The target is a hemerythrin-like domain-containing protein from Desulfuromonadia.

Target sequence: MPFVEWDTSFNTGITQFDEHHQHLVDLLNKTYDDYILGAPDDAFGAVLTGLIEYAGYHFDAEASWMREHSYPKLTEHLREHDSFVLKATRFQQDFQNGNVSISLDVLTFLKTWLKHHILESDADYGRFIRQAE

Starting nanobody, numbered sequentially along the chain: EVQLAESGGGLVEPGGSLRLSCAASGRTFSKTMFGWGRQAPGKQRELVATIYSKGATYYVDSVKGRFTISRDNAKNTVYLQMNSLKPEDTAVYYCNAPPLLGSGRWAESWGQGTQVTVSS

Predicted complex (target, then binder):
């Protein structure tokens, strides 16, 4: 059973972002699978780096889209992005430096944050654009 | 800006192999993630493989175990090794890179594509 089970409630209705969200969920599930299988620290660190890289590009795409469409909650939305990037980058750096070990608590934080952000904050811009049309 | 040039496509028998190359220029290669997508006639473009800056990879299920994405930072080149090719793999294959943000719009870079044909 995957760590995050995808379903249609995750869809914002914007094809580009629905594809990005599926990719992020797949990366998180791979990170969890590697953890469960006892992957070496360097292999796990590489996957975590990939997750953070993809999240950053996804957030940049969302920011550009929200600006283009004058989404009224843009500033609040970007604060959520900034908070995630700060926390995830800190975890990545501490892990690479040997200061922390990966744990189920870290993976659960990533899962909870990602699900909440997609299902609430990203869904809101999906509702916004549908009403504007 | 990133410029992407694919090569290595061709006609191959089922079960055969091809290696696609993607030369990238116009930005710092070693810090960029890259991907390969493909588009079969009458179908939407689909991602098949991604390689991140630190070497982690992602594959869709239909190619997992048969395709290998790799990168050579010294040559600024991304590769897709395709083994055990099937007629279903027939498509135009495109190299992909994330956008260079400078215009305030997010837009991915794609190459012009290279045709792969697996004859039945």
């Amino acid at each position: 059973m995957p760590f995050v089970e995808w379903d249609t409630s995750f869809n914002t209705g914007i094809t580009q972002f629905d594809e990005h969200h599926q990719h992020l969920v797949d990366l998180l599930n791979k990170t969890y699978d590697d953890y469960i299988l006892g992957a070496p620290d360097d292999a796990f660190g590489a996957v975590l780096t990939g997750l953070i890289e993809y999240a950053g590009y996804h957030f940049d795409a969302e920011a550009s889209w929200m600006r283009e469409h004058s989404y009224p909650k843009l500033t609040e939305h970007l604060r959520e992005h900034d908070s995630f990037v700060l926390k995830a980058t800190r975890f990545q750096q501490d892990f690479q430096n040997g200061n922390v070990s990966i744990s189920l608590d870290v993976l659960t934080f990533l899962k909870t944050w990602l699900k909440h952000h997609i299902l609430e904050s990203d869904a809101d811009y999906g509702r916004f654009i549908r009403q504007a049309e | 800006e990133v410029q992407l040039a694919e090569s290595g496509g061709g006609l191959v028998e089922p079960g055969g192999s091809l290696r696609l190359s993607c030369a990238a220029s116009g930005r710092t290669f070693s810090k960029t993630m890259f991907g390969w997508g493909r588009q079969a006639p009458g179908k939407q473009r689909e991602l098949v493989a991604t390689i991140y800056s630190k070497g982690a990879t992602y594959y869709v299920d239909s190619v997992k175990g048969r395709f290998t994405i790799s990168r050579d930072n010294a040559k600024n080149t991304v590769y897709l090794q395709m083994n055990s090719l099937k007629p279903e793999d027939t498509a135009v294959y495109y190299c992909n890179a994330p956008p260079l943000l400078g215009s305030g719009r997010w837009a991915e870079s794609w190459g012009q594509g290279t045709q792969v044909t697996v004859s039945s």

All structures and binding outcomes here come from computational prediction, with nothing measured experimentally.

## Candidate 1: CDR2 and CDR3

The nanobody takes serine in place of Ala56, tyrosine in place of Thr57 and Arg105, and glutamine in place of Trp106. Predicted binding is reduced. Neither this candidate nor the starting design docks convincingly, so contacts cannot explain the difference. The start remains the baseline.

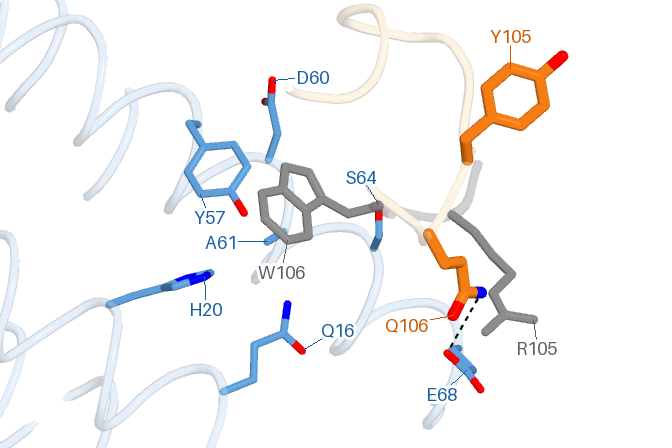
Binder Gln106 and Tyr105 with target residues including Tyr57, Asp60 and Ser64; old side chains are gray, new ones orange and target residues blue. Throughout, dashed lines are the polar contacts of just the one model drawn; the text follows the consensus of the predictions, so the two can differ.

## Candidate 2: all three loops

Arginine in place of Lys31, serine in place of Met33 and Thr50, and tyrosine in place of Trp106 are together predicted to impair binding. The nanobody still has no reliable placement to interpret.

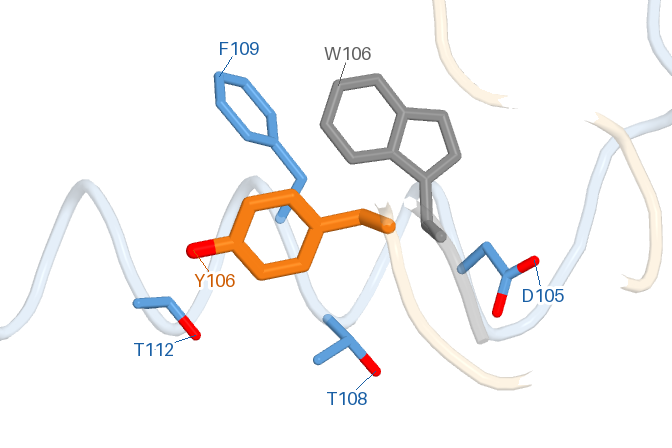
Tyrosine in place of Trp106, with the old binder overlaid on the new pose, beside target Asp105, Thr108, Phe109 and Thr112.

## Candidate 3: positions 33, 58, 104 and 106

With arginine in place of Met33, tryptophan in place of Tyr58, proline in place of Gly104 and histidine in place of Trp106, predicted binding is reduced. The docking stays uncertain, and no single change can be blamed.

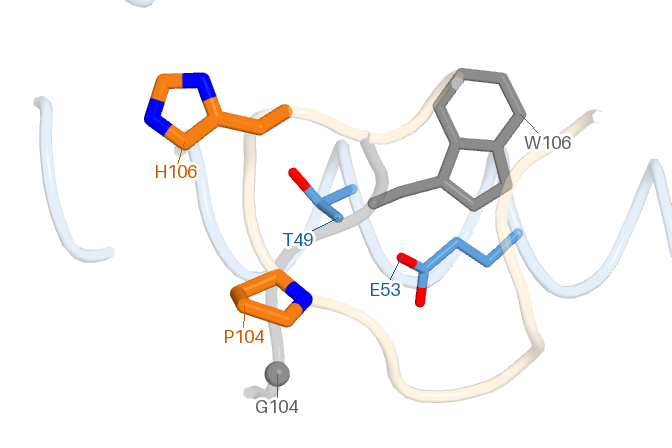
Binder His106 and Pro104 near target Thr49 and Glu53, with the old binder overlaid on the new pose.

## Candidate 4: position 101

Glycine in place of Leu101 leaves predicted binding essentially unchanged. Removing this CDR3 side chain does not settle the pose, and the start is retained.

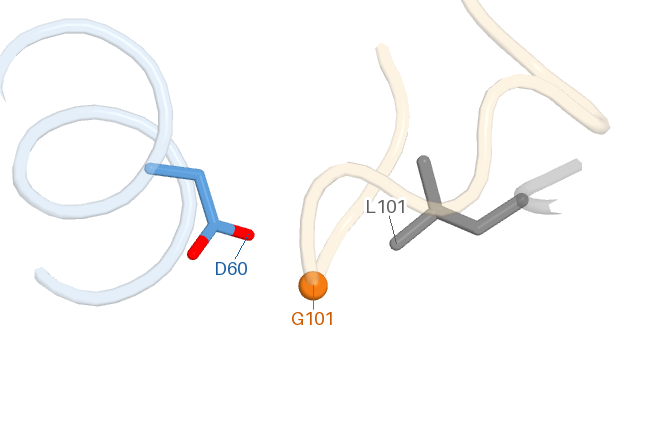
Glycine in place of Leu101 near target Asp60, with the old binder overlaid on the new pose.

## Candidate 5: positions 53, 58 and 104

Proline in place of Ser53, phenylalanine in place of Tyr58 and asparagine in place of Gly104 are predicted to impair binding. Again there are no trustworthy contacts to say why.

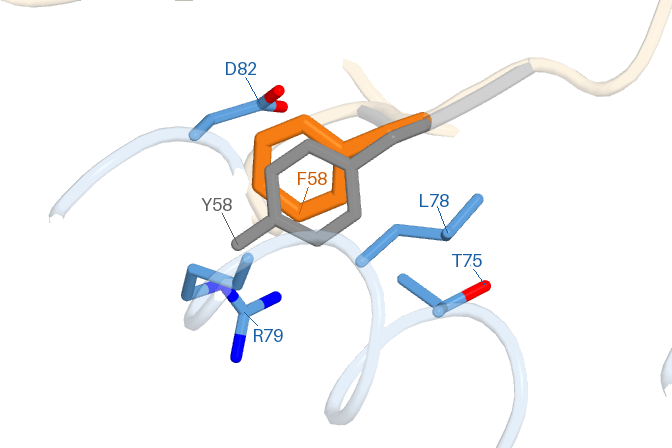
Phenylalanine in place of Tyr58, with the old binder overlaid on the new pose, beside target Thr75, Leu78, Arg79 and Asp82.

## Candidate 6: position 56

Predicted binding is reduced by arginine in place of Ala56. This puts a long, charged side chain in CDR2, but with the placement unresolved, the cause is unknown.

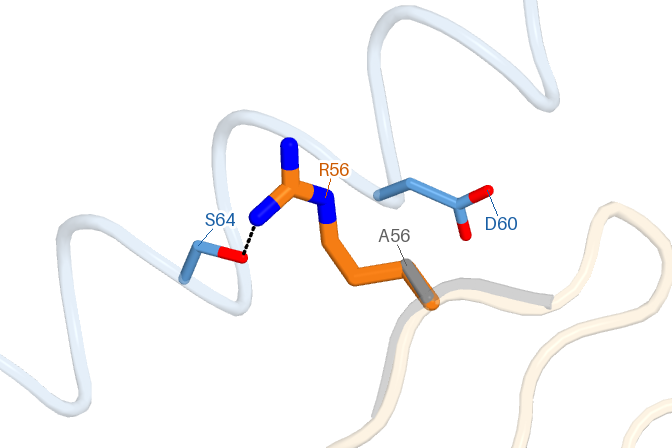
Arginine in place of Ala56 near target Asp60 and Ser64, with the old binder overlaid on the new pose.

## Candidate 7: positions 33, 58 and 106

This candidate has phenylalanine in place of Met33 and arginine in place of Tyr58 and Trp106. Predicted binding is improved, and a defined pose appears on a helical face of the target.

In CDR1, Phe33 rests against target Tyr54 and Tyr57, a natural setting for an aromatic ring. In CDR2, Arg58 lies along target His23 and Asp26, hydrogen bonding to the histidine and forming a salt bridge with the aspartate. Arg106, in CDR3, makes no consistent contact. The changes share the credit, and all three enter the baseline.

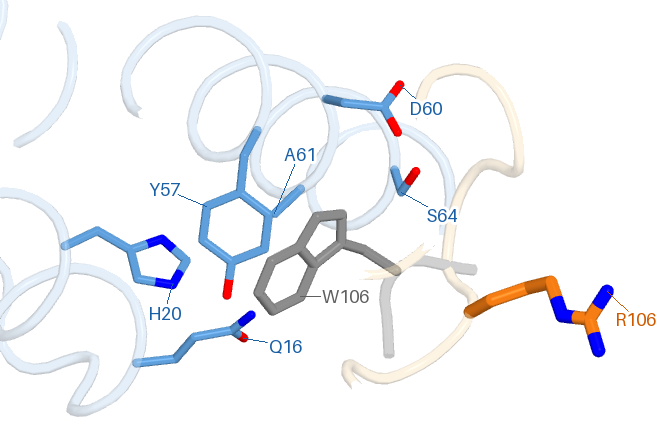
Arginine in place of Trp106, with target residues including Gln16, His20, Tyr57 and Asp60.

## Candidate 8: positions 33, 98 and 104

Tyrosine in place of Phe33, glycine in place of Pro98 and alanine in place of Gly104 are predicted to impair binding severely. The defined pose is lost. In the baseline, Phe33 and Pro98 both touch target Tyr57, while Gly104 has no stable partner. Adding a hydroxyl and removing the proline ring may disturb that packing, though the effects cannot be separated.

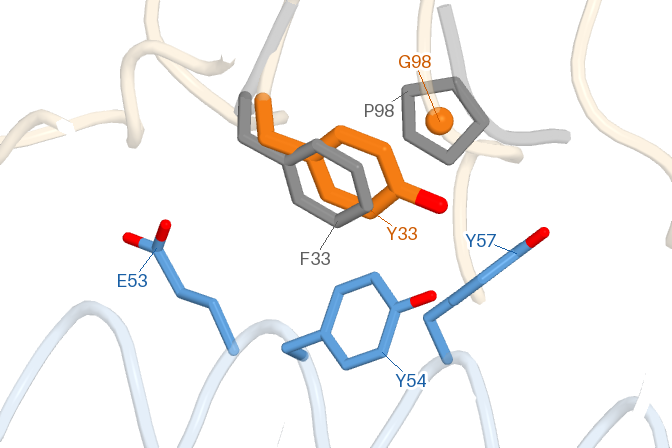
Binder Tyr33 and Gly98 overlaid on the earlier pose, beside target Glu53, Tyr54 and Tyr57.

## Candidate 9: position 106

With tryptophan in place of Arg106, predicted binding is sharply reduced. The nanobody no longer docks reliably, although the arginine had no lasting contact to lose. The contacts do not explain this, but residue 106 evidently matters in this background.

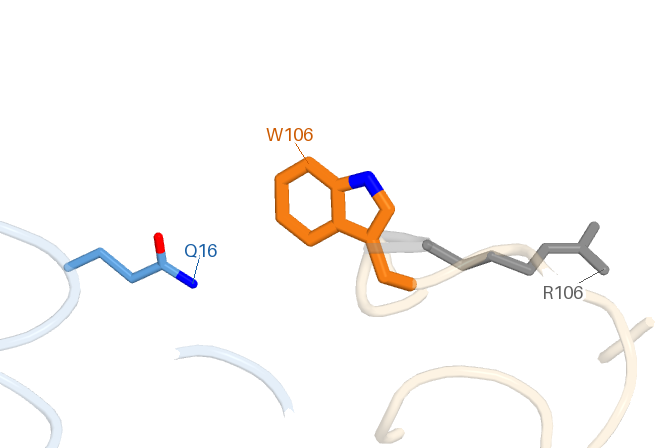
Tryptophan in place of Arg106, overlaid on the earlier pose near target Gln16.

## Candidate 10: positions 33, 58, 98 and 106

The changes are methionine in place of Phe33, tyrosine in place of Arg58, valine in place of Pro98 and phenylalanine in place of Arg106. Together they are predicted to improve binding.

The restored Met33 keeps the contacts with target Tyr54 and Tyr57 and also reaches Glu53. Tyr58 still lies against target His23 and Asp26, with a hydrogen bond to Asp26 replacing the salt bridge and the bond to His23. Val98 takes over the proline's contact with target Tyr57. Phe106 now engages target Gly56, Tyr57 and Asp60, with a backbone hydrogen bond to Asp60; glycine's lack of a side chain plausibly lets the ring approach the helix. Elsewhere, binder Tyr52 gains contact with target Tyr54, and binder Pro99 leaves Tyr57.

This becomes the baseline. It differs from the start only by Val98 and Phe106, so Phe33 and Arg58 are not required for a defined pose.

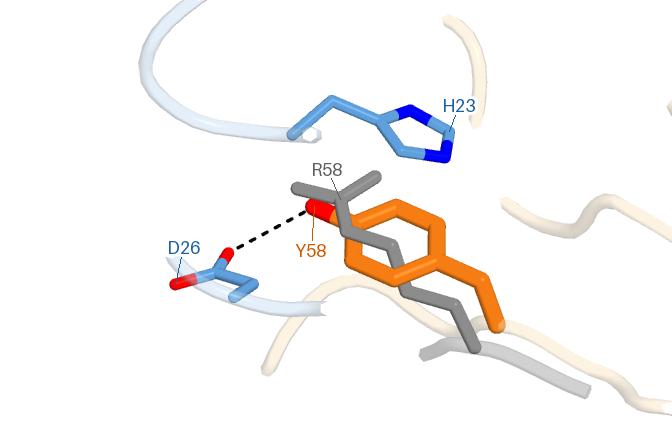
Tyrosine in place of Arg58, beside target His23 and Asp26.

## Candidate 11: positions 56, 106 and 108

Glycine in place of Ala56, tryptophan in place of Phe106 and aspartate in place of Glu108 are predicted to impair binding greatly. No dependable pose survives. In the baseline, the Ala56 methyl meets target Ala46 and Val47, and Glu108 both touches and hydrogen bonds to target Tyr57. Shortening either could break those contacts, but the ring at 106 grows at the same time, so the cause is unresolved.

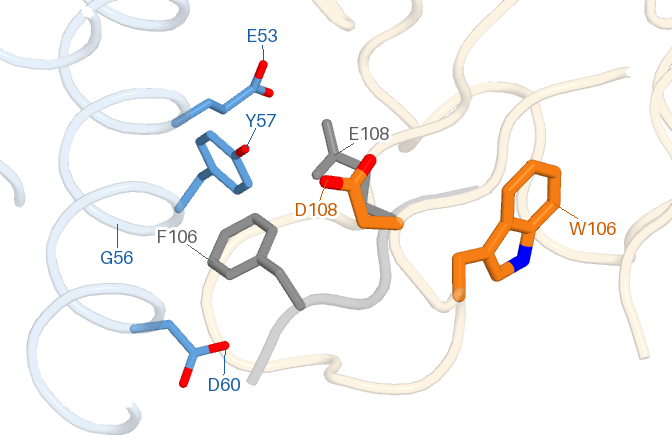
Binder Trp106 and Asp108 overlaid on the earlier pose, with target Glu53, Gly56, Tyr57 and Asp60.

## Candidate 12: positions 52, 58 and 108

With glycine in place of Tyr52, glutamine in place of Tyr58 and arginine in place of Glu108, predicted binding is much reduced. The docking becomes uncertain. Baseline Tyr52 hydrogen bonds to target His23 and covers Leu27, Gly50 and Tyr54, which glycine cannot reproduce. Losing the Tyr58 ring and reversing the charge beside target Tyr57 may also contribute.

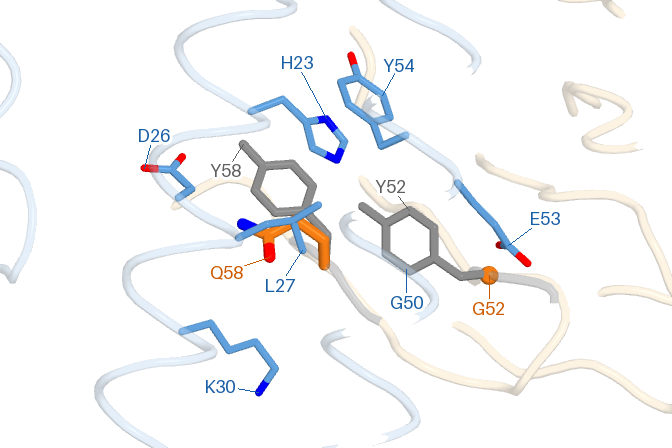
Binder Gly52 and Gln58 overlaid on the earlier pose, with target residues including His23, Asp26, Leu27 and Tyr54.

## Candidate 13: positions 52, 53, 58 and 108

Here the nanobody has leucine in place of Tyr52 and Tyr58, asparagine in place of Ser53 and proline in place of Glu108. Predicted binding is strongly reduced, and the pose is again lost. Leucine is hydrophobic but cannot supply the tyrosines' hydrogen bonds, nor can proline replace the glutamate's. Asparagine may also disturb the backbone and side-chain hydrogen bonds from Ser53 to target Glu53. Any of these could be responsible.

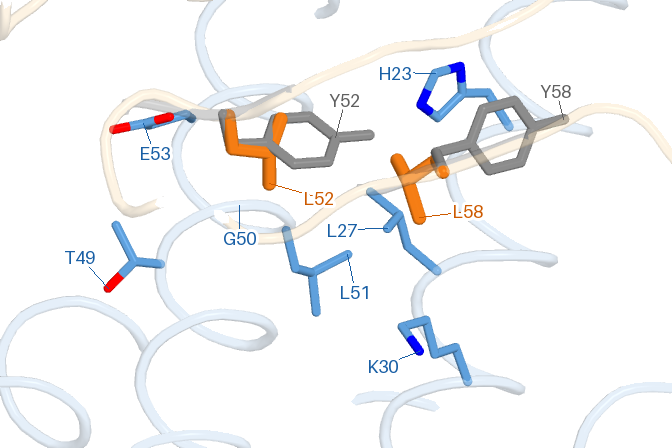
Binder Leu52 and Leu58 overlaid on the earlier pose, with target residues including His23, Leu27, Gly50 and Glu53.

## Candidate 14: position 57

Isoleucine in place of Thr57 is predicted to impair binding. Both side chains only graze target Lys30, so the contacts offer no explanation, and threonine stays.

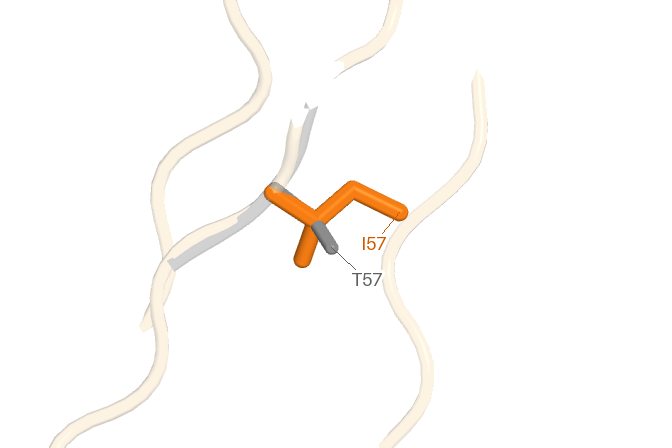
Isoleucine in place of Thr57, with no target residue close enough to draw.

## Candidate 15: position 50

Predicted binding is improved with glutamine in place of Thr50. The threonine in CDR2 only brushes target His23, whereas glutamine sits against it. The longer polar side chain probably fills space beside a histidine already engaged by binder Tyr52 and Tyr58. Gln50 joins the baseline.

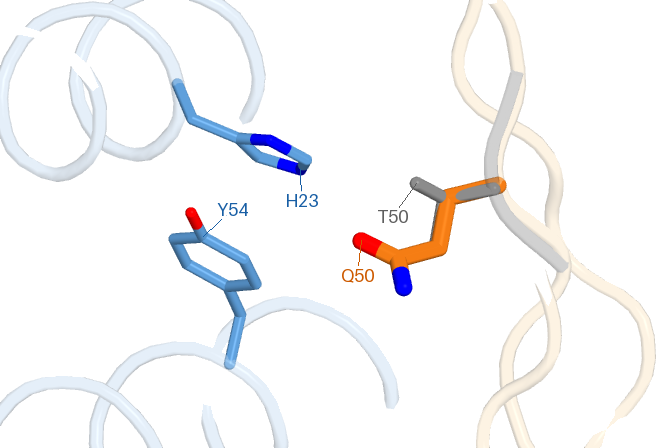
Glutamine in place of Thr50, beside target His23 and Tyr54.

## Candidate 16: position 106

Tryptophan in place of Phe106 is predicted to improve binding, and is carried forward. It keeps the contacts with target Gly56 and Tyr57 and the backbone hydrogen bond to Asp60, while its packing shifts from Asp60 to Glu53.

The broader ring may cover this stretch of helix better, but only in a suitable background. Tryptophan is also present in the start and in candidates 9 and 11, none of which docks convincingly. Here it is accompanied by Val98 and Gln50, with Ala56 and Glu108 intact.

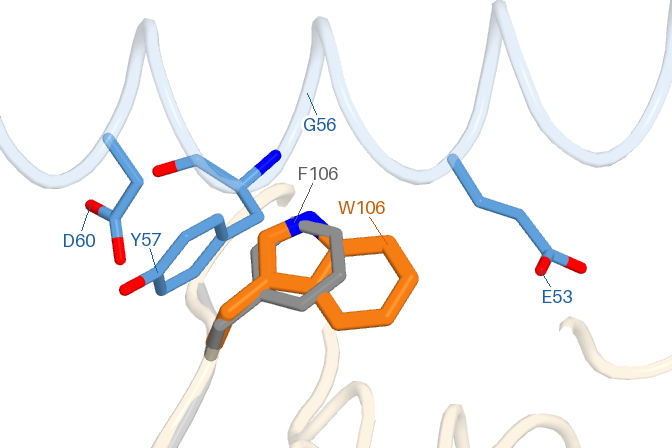
Tryptophan in place of Phe106, with target Glu53, Gly56, Tyr57 and Asp60.

## Candidate 17: position 56

With leucine in place of Ala56, predicted binding is greatly reduced. Leucine keeps the contact with target Val47 but trades Ala46 for Lys30, and binder Arg105 newly leans on target Asp60. The site probably suits a methyl group, with a bulkier side chain shifting the fit. Alanine stays.

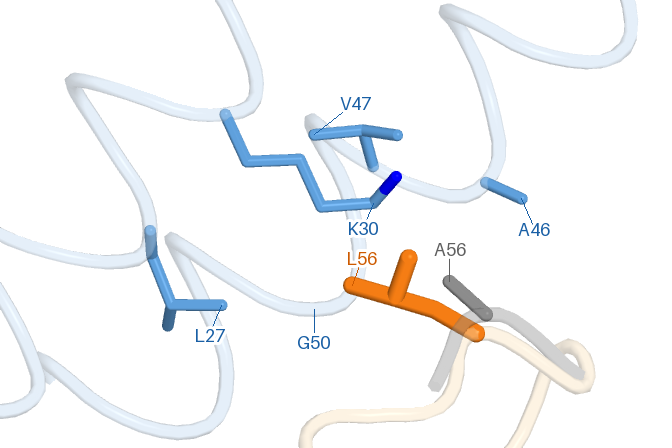
Leucine in place of Ala56, among target Leu27, Lys30, Ala46, Val47 and Gly50.

## Candidate 18: position 104

Tyrosine in place of Gly104 is predicted to impair binding. Glycine skims target Gly56 and Asp60, while tyrosine skims only Asp60, so the ring gains no real contact. CDR3 may benefit from glycine's backbone freedom, though the contacts do not establish this.

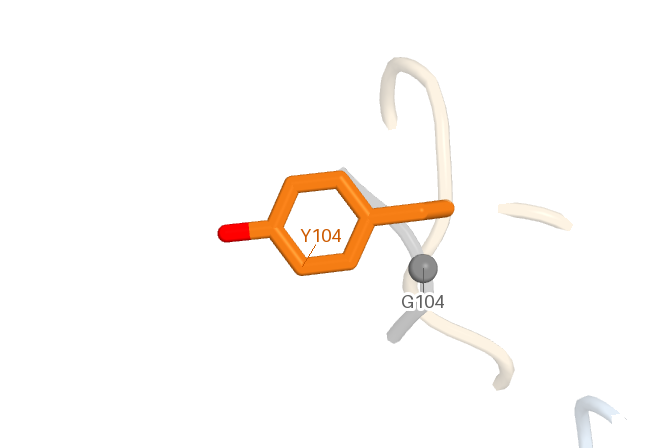
Tyrosine in place of Gly104, with no target residue close enough to draw.

## What the predictions favor

The best design is candidate 16: EVQLAESGGGLVEPGGSLRLSCAASGRTFSKTMFGWGRQAPGKQRELVAQIYSKGATYYVDSVKGRFTISRDNAKNTVYLQMNSLKPEDTAVYYCNAVPLLGSGRWAESWGQGTQVTVSS

Its predicted binding is greatly improved over the start, and its interface is modelled with confidence. Yet only two changes remain: glutamine in place of Thr50 and valine in place of Pro98.

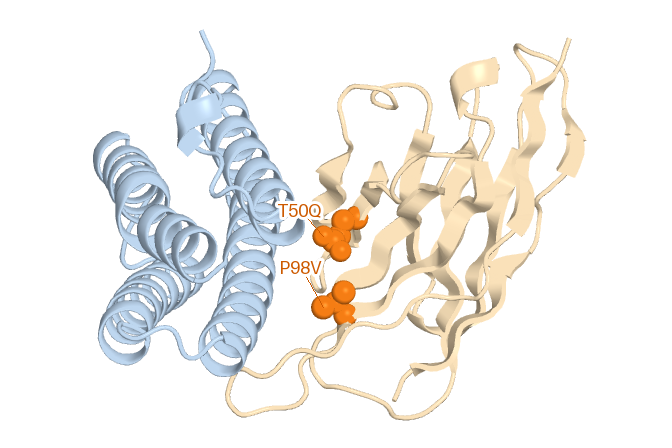
The final complex, with the target pale blue, the binder pale orange and side chains that differ from the start as orange spheres.

Around target Tyr57, the predictions favor nonpolar packing from binder Met33 and Val98, with Glu108 supplying a hydrogen bond. Position 106 favors a large aromatic ring over target Glu53, Gly56 and Tyr57, provided the rest of the interface supports it. Next door, the positive charge of Arg105 pairs with target Asp60.

Around target His23 and Asp26, they favor rings that can hydrogen bond, at binder 52 and 58, with the reach of glutamine at 50. Binder Ser53 hydrogen bonds to target Glu53, Lys54 rests against target Ala46 and Thr49, and the small Ala56 fits beside target Ala46 and Val47.

The predictions argue against bulk at binder 56 or 104 and against isoleucine at 57. They also disfavor combinations that strip the CDR2 tyrosines or replace Glu108, although those residues are never tested alone in a docked design.